The target is a lipoprotein from Tenacibaculum, or possibly one domain of it: MKNTIICCCLILTISCKKQSVNPVNLIVANNVATQYTTTQTPLNYFDSQKRKNSEPYKLKLASKKLQNNEYDLSISMELFDNAHFISPNAKREFKGKFKVVFNTTDKFSLLGKLIEKPLSVEEYDEHPFTNGTVNWVRKNTTYRQKIKLNSTKNFQIKGYIQFTIEPRCTLEKISFIIKQVNGKMSVELFGC

The starting design is a 64-residue minibinder: NINDLAISKSGYEKIISKALEYVETGNEEVKKELKKIAGKIGWDEKDFKLVLEYARKELEKEKQ

Backbone model:
Amino acid sequence: MKNTIICCCLILTISCKKQSVNPVNLIVANNVATQYTTTQTPLNYFDSQKRKNSEPYKLKLASKKLQNNEYDLSISMELFDNAHFISPNAKREFKGKFKVVFNTTDKFSLLGKLIEKPLSVEEYDEHPFTNGTVNWVRKNTTYRQKIKLNSTKNFQIKGYIQFTIEPRCTLEKISFIIKQVNGKMSVELFGC
Amino acid sequence: NINDLAISKSGYEKIISKALEYVETGNEEVKKELKKIAGKIGWDEKDFKLVLEYARKELEKEKQ
Repeated sequence: MKNTIICCCLILTISCKKQSVNPVNLIVANNVATQYTTTQTPLNYFDSQKRKNSEPYKLKLASKKLQNNEYDLSISMELFDNAHFISPNAKREFKGKFKVVFNTTDKFSLLGKLIEKPLSVEEYDEHPFTNGTVNWVRKNTTYRQKIKLNSTKNFQIKGYIQFTIEPRCTLEKISFIIKQVNGKMSVELFGC
Repeated sequence: NINDLAISKSGYEKIISKALEYVETGNEEVKKELKKIAGKIGWDEKDFKLVLEYARKELEKEKQ
């Protein structure tokens, strides 16, 4: 059974919680960079006959075990058709800035900073709603966050990735969940 | 500050013409459309008011 979320949806939204794992336009595979995510999913019962492979970006979430209880969480952003977003490294506090948020818990710690590769370059943007310096990410980019698990017990922690994708100019919020089950950590996108 | 909304030229253009139309005409149907766009952008009511204020000032400049 795919722990998939068939169920969820934009307008309609999705099945939430009961089929706790899954969605949707989003699929997570364990511990390899090959996680394919996003489909429309049950998600998205989009009037799906209209759905096309025209999304301006594709997000993949993966984890890789390092030493001891440390893991590398990676978020890969693939961009199409001149899509771009504001780097978390932009100095100004933009409402649409890319960020990764974890619910707080003593069950794990974030080690170090979120690493952006390739690094975005600061540029001046004279547009009225920016009018100043900004780091526009216009290339395919991977973000990495090292985390350390502080508990051997089973647990789950929710989080989300948020950014505004241009030029569509929509605020994207993509939920994920980190699970430790029997000492093994995984991460998956949570579409509802 | 309106500059902290930080959207691209395309995003600005998507919303500014509707904002100008609304502030000029008071057409409530245009306001509804503008609110849908703002919702997709993730703007709250404060952000929306800033955009409308900006549009009003731009309209005043055009009349001078």

The target site is mostly loops, which carry H84, R92 to G96, H127 to N131 and E166 to R168, bordered by strand residues C169 to L171. The binder meets it with an N-terminal loop and parts of three helices. Every structure and outcome here is computed, with no experiment behind it. Each step mutates the reference, the best design so far, and is compared with it.

The first step is K40N, in binder helix 2, where the lysine makes a backbone hydrogen bond with target L171. The variant comes out level in the prediction, and the reference stays. Asparagine keeps the bond, which does not involve the side chain.

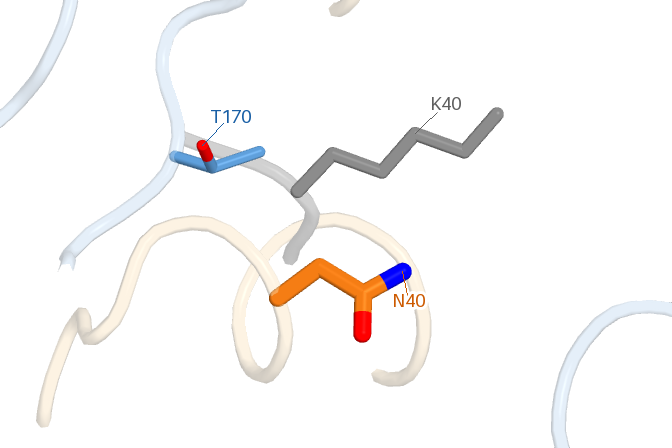
K40N near target T170, with the old side chain gray, the new one orange and target residues blue. Throughout, dashed lines are the polar contacts of just the one model drawn; only those that persist from model to model count as bonds in the text.

Next door, I41L replaces an isoleucine that rests against target C169. This design comes out ahead in the prediction and becomes the reference. Leucine touches the same cysteine, so the contacts do not explain the gain; moving the branch away from the backbone may suit the helix better.

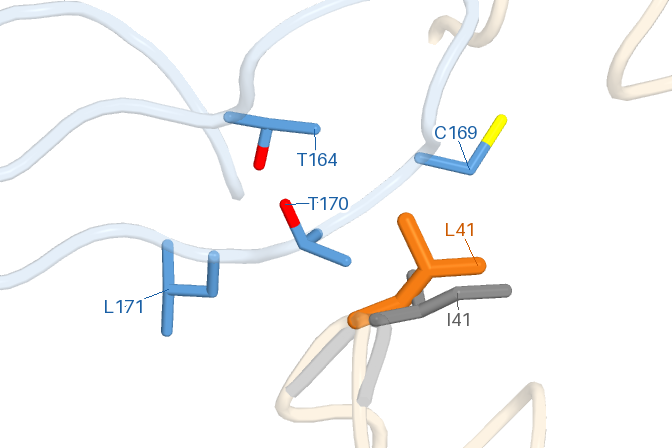
I41L with target T164, C169, T170 and L171.

A6G/S10F changes a loop alanine that touches target F94 and hydrogen-bonds to the F129 backbone, along with a helix 1 serine that only grazes P167. The prediction puts the pair far ahead, and both mutations are carried forward. G6 gives up F94 but keeps the backbone bond, F10 lies against target H84 and P167, and binder I7 gains a backbone bond with F129. The ring plausibly covers surface that serine left bare, while glycine may let the loop settle, but their shares cannot be separated.

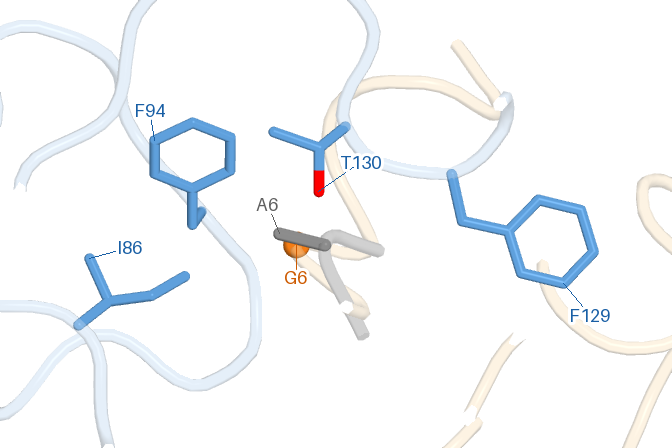
A6G with target I86, F94, F129 and T130.

In L5K/G11M, the loop leucine leans on target F129, and the helix 1 glycine hydrogen-bonds through its backbone to E166. The variant falls far behind in the prediction and is dropped. It cannot be placed reliably on the target. Lysine may put a charge beside the aromatic ring, or methionine may crowd a spot where the backbone needs to come close.

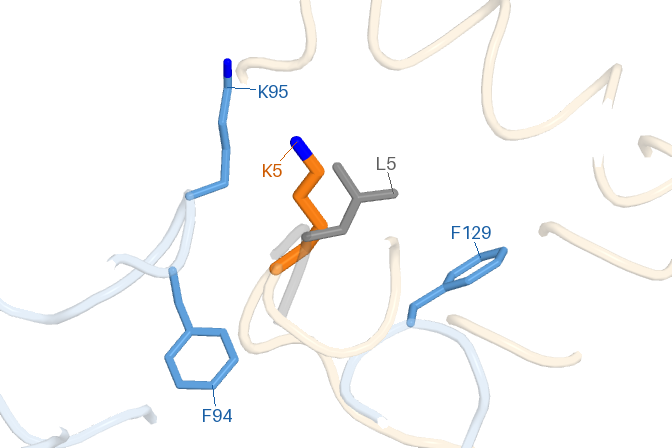
L5K near target F94, K95 and F129, with the variant laid onto the earlier design's pose.

L41F/Y54K alters the leucine against target C169 and a helix 3 tyrosine that touches P128 and F129. The result is far behind in the prediction, so the reference stands. F41 still meets C169, but K54 reaches only P128, and binder L5 and I7 each lose an interaction with F129. Thinner cover around that ring is a possible cause, as is the extra bulk at 41.

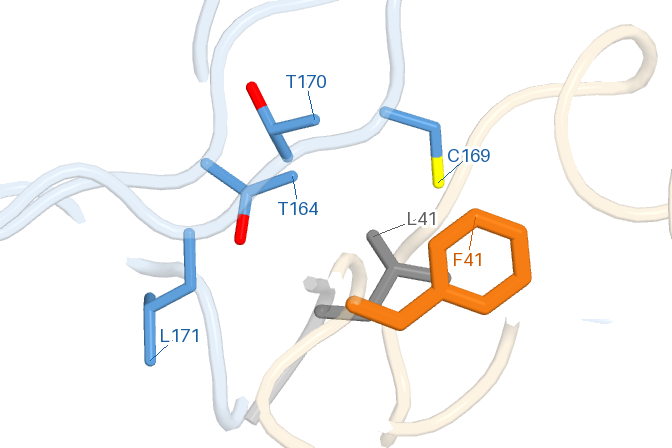
L41F with target T164, C169, T170 and L171.

Y12M/K40L replaces a helix 1 tyrosine lying against target P128 and F129, and the lysine, which in this reference touches T170 as well as bonding to L171. This pair comes out far behind in the prediction and is discarded. All those contacts survive, and M12 adds H127, so they offer no explanation. A flexible methionine may support the target loop less well than a rigid ring.

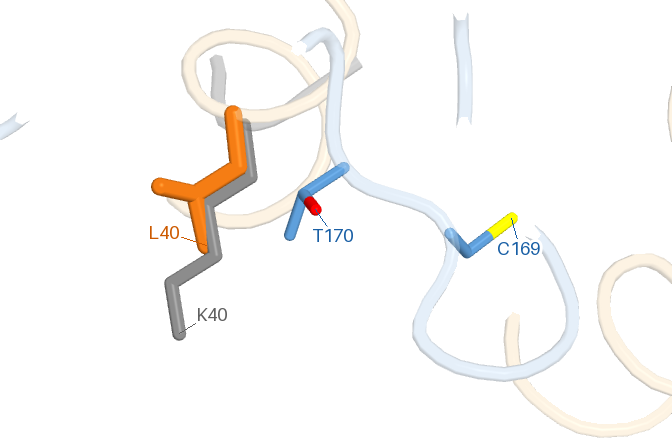
K40L with target C169 and T170.

I15V/L41F combines a shorter side chain in helix 1, where isoleucine touches target F129, with a larger one at the C169 contact. The prediction places it far behind, and neither mutation is kept. Both residues retain their partners, but binder S8 loses a hydrogen bond to H84 and K40 leaves T170. F41 is shared with an earlier poor variant, which suggests it is too bulky, though it is never tested alone.

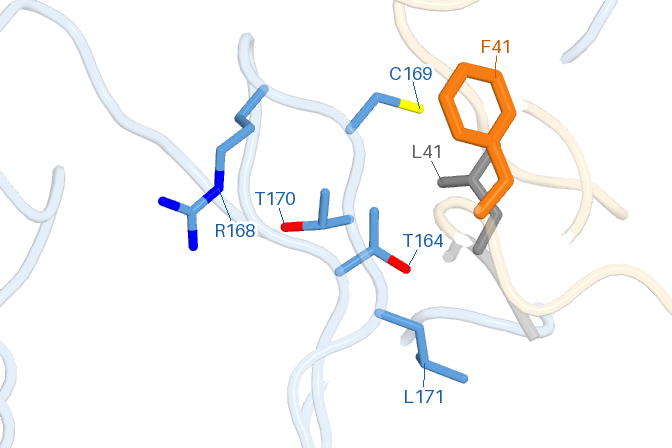
L41F with target T164 and R168 to L171.

K40T returns to the lysine beside target T170 and L171. It comes out behind in the prediction, and lysine stays. Threonine holds the backbone bond but loses the T170 contact. Since the short asparagine was tolerated in the starting design, length may matter less than threonine's β-branch, which tends to sit poorly in a helix.

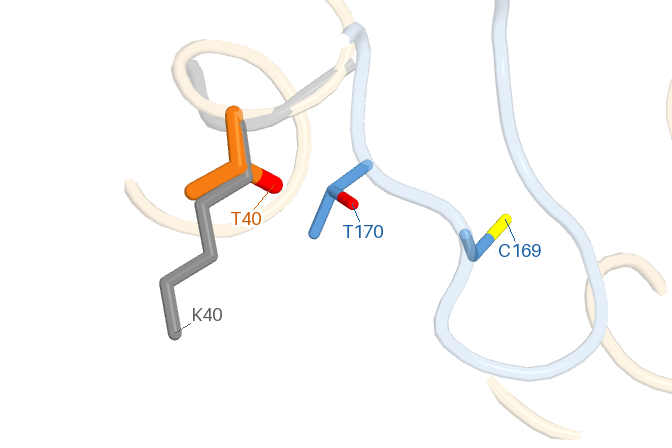
K40T with target C169 and T170.

N3S/V51L changes a loop asparagine that hydrogen-bonds with target R92 and P128 and touches N131, plus a helix 3 valine against F129. The variant is on a par with the reference in the prediction and is not adopted. S3 trades P128 and N131 for a further bond to R92 and contact with T130, while L51 stays on F129. Both swaps preserve the residue's chemical character, which may be why they are tolerated.

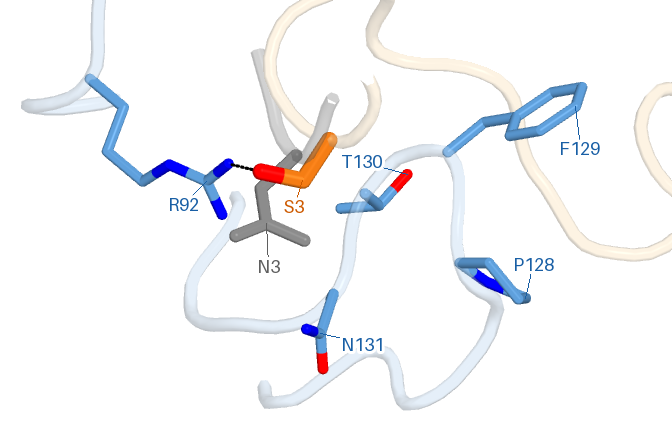
N3S with target R92 and P128 to N131.

In D4N/K9L, the loop aspartate forms a salt bridge with target R92 and a backbone bond with K95, and the helix 1 lysine touches H127. The design finishes behind in the prediction and is set aside. Neutral N4 keeps only the backbone bond, and L9 still meets H127. The lost salt bridge could be responsible, but so could a leucine poorly suited to its polar neighbour.

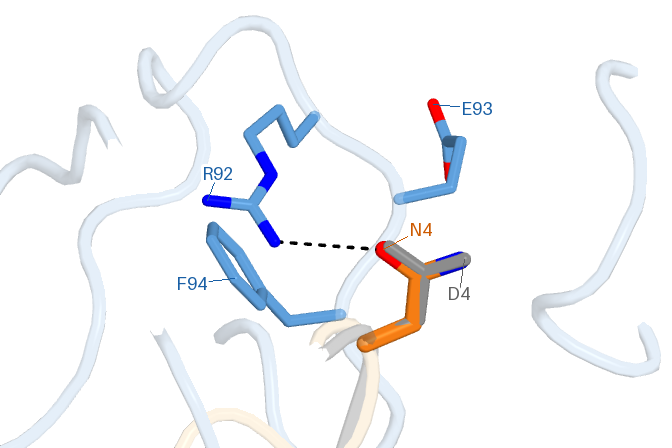
D4N with target R92, E93 and F94.

D4Q/I7L replaces the same aspartate and a loop isoleucine that contacts target F129 and hydrogen-bonds to F129 and T130. Together they come out ahead in the prediction, giving a new reference. Q4 also lacks the salt bridge, so that bridge appears dispensable, at least here. L7 loses the backbone bond with F129 but now spans F129 and E166, and binder K14 engages R168 and C169. A closer fit along that edge is a likely reason, although neither mutation is isolated.

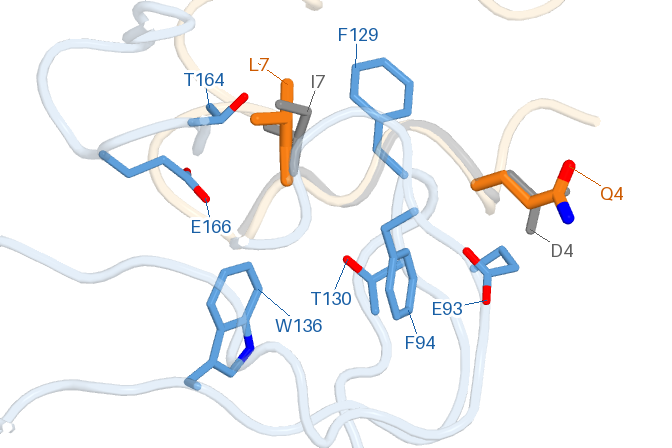
I7L and D4Q with target E93, F94, F129, T130, W136, T164 and E166, with the old binder laid onto the new pose.

G6A/Y54L restores alanine at the glycine bonded to target F129 and replaces the tyrosine, which now touches only P128. The prediction has it behind, and the reference is unchanged. A6 adds contacts with target I86 and F94, and L54 keeps P128, but binder K14 loses R168 and C169. The methyl group may nudge the binder out of position, or the tyrosine ring may be missed.

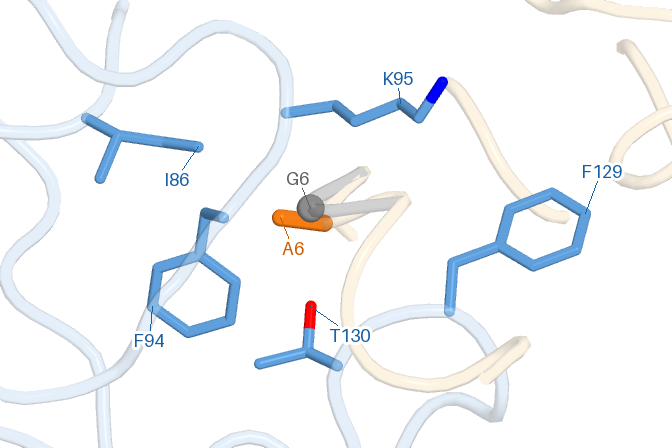
G6A with target I86, F94, K95, F129 and T130.

F10M/D47N removes the ring against target H84 and P167 and a helix 3 aspartate that forms a salt bridge with K95. It lands far behind in the prediction and is rejected. M10 merely brushes P167, N47 has no lasting contact, and the binder shifts, with L7 and G11 losing E166. Two separate anchors seem to have been weakened at once.

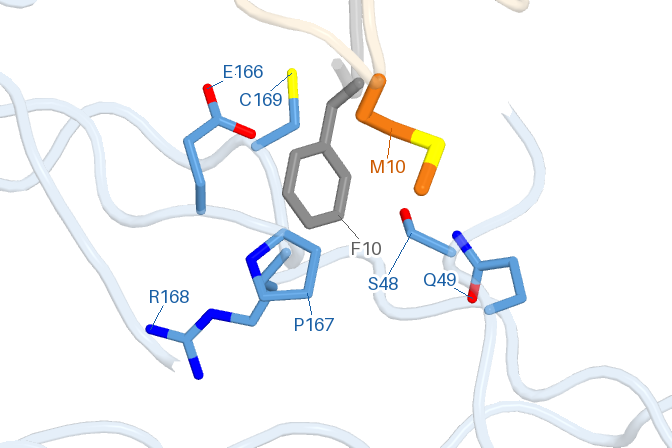
F10M with target S48, Q49 and E166 to C169, with the old binder laid onto the new pose.

N3W/Y12I changes the asparagine beside target R92 and T130 and the tyrosine now lying along H127, P128 and F129. This variant comes out far behind in the prediction and is not kept. W3 touches R92, F94 and T130 but loses the hydrogen bond to R92, I12 misses P128, and binder F10 leaves H84. Both replacements of Y12 accompany large losses, hinting that its ring matters, though the bulky tryptophan could also be at fault.

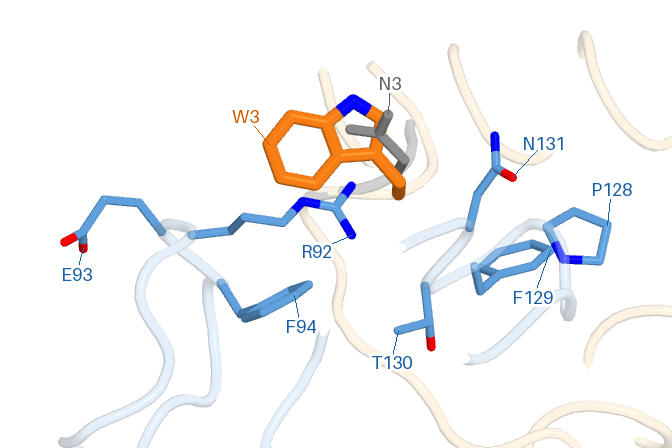
N3W with target R92 to F94 and P128 to N131.

L7F enlarges the leucine that touches target F129 and E166 and bonds to T130. The prediction shows it roughly even with the reference, which is retained. Phenylalanine keeps these interactions. Elsewhere binder Y54 regains F129 as V51 loses it, and Q4 loses its bond with K95, so gains and losses may cancel.

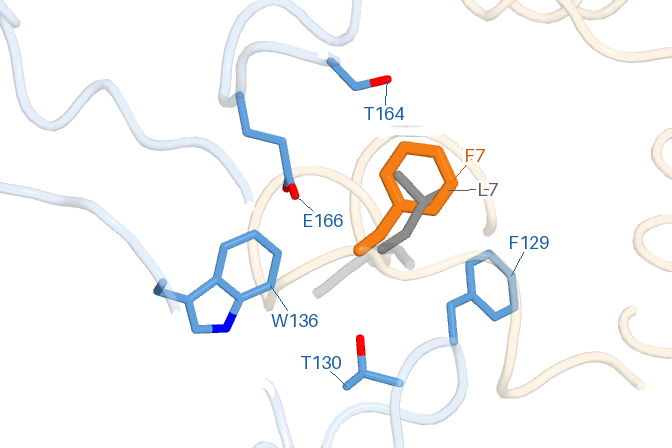
L7F with target F129, T130, W136, T164 and E166.

F10G/I15R strips away the side chain on target H84 and P167 and puts a charge in place of the isoleucine against F129. The pair comes out far behind in the prediction and is dropped. No dependable binding arrangement emerges. Glycine probably leaves a gap and loosens helix 1, while arginine may be hard to bury in the hydrophobic cluster.

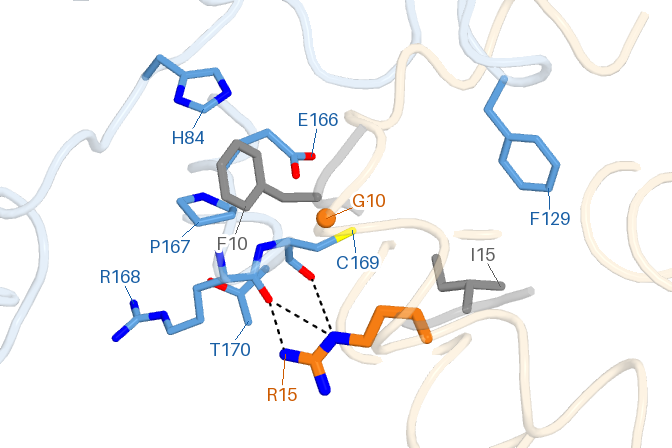
I15R and F10G with target H84, F129 and E166 to T170.

The best design overall carries D4Q/A6G/I7L/S10F/I41L and comes out far ahead of the start in the prediction, with a confidently modelled interface: NINQLGLSKFGYEKIISKALEYVETGNEEVKKELKKIAGKLGWDEKDFKLVLEYARKELEKEKQ

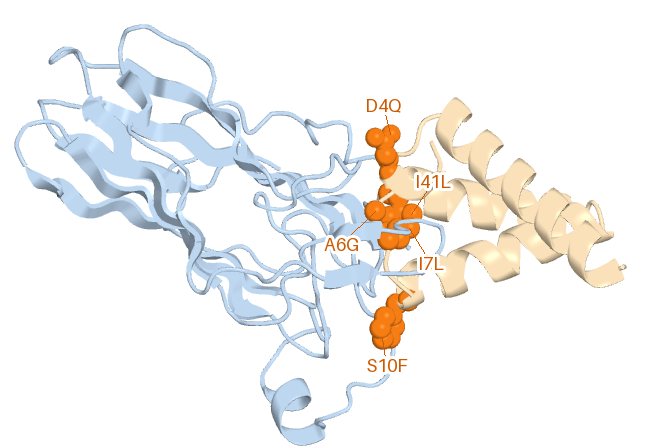
The whole final complex, with the target pale blue, the binder pale orange and side chains that differ from the start as orange spheres.

For this target, the predictions favor a hydrophobic nest around F129, built from binder I2, L5, L7, Y12, I15 and V51, with leucine or phenylalanine acceptable at 7. They favor aromatic rings at binder 10, against target H84 and P167, and at 12 and 54, beside P128. Leucine is preferred at 41, against C169, and glycine at 6 and 11, where the binder backbone bonds to F129 and E166. Around this core, the favored design has a small polar residue at 3 near target R92, S8 bonded to H84 and E166, and D44 and D47 paired with K95, while position 4 can do without a charge.

The predictions argue against charged residues around F129, loss of the aromatic rings, large side chains at 3, 11 or 41, and threonine at 40. Apart from the threonine, these cautions rest on paired mutations, so the blame at any single position remains an inference.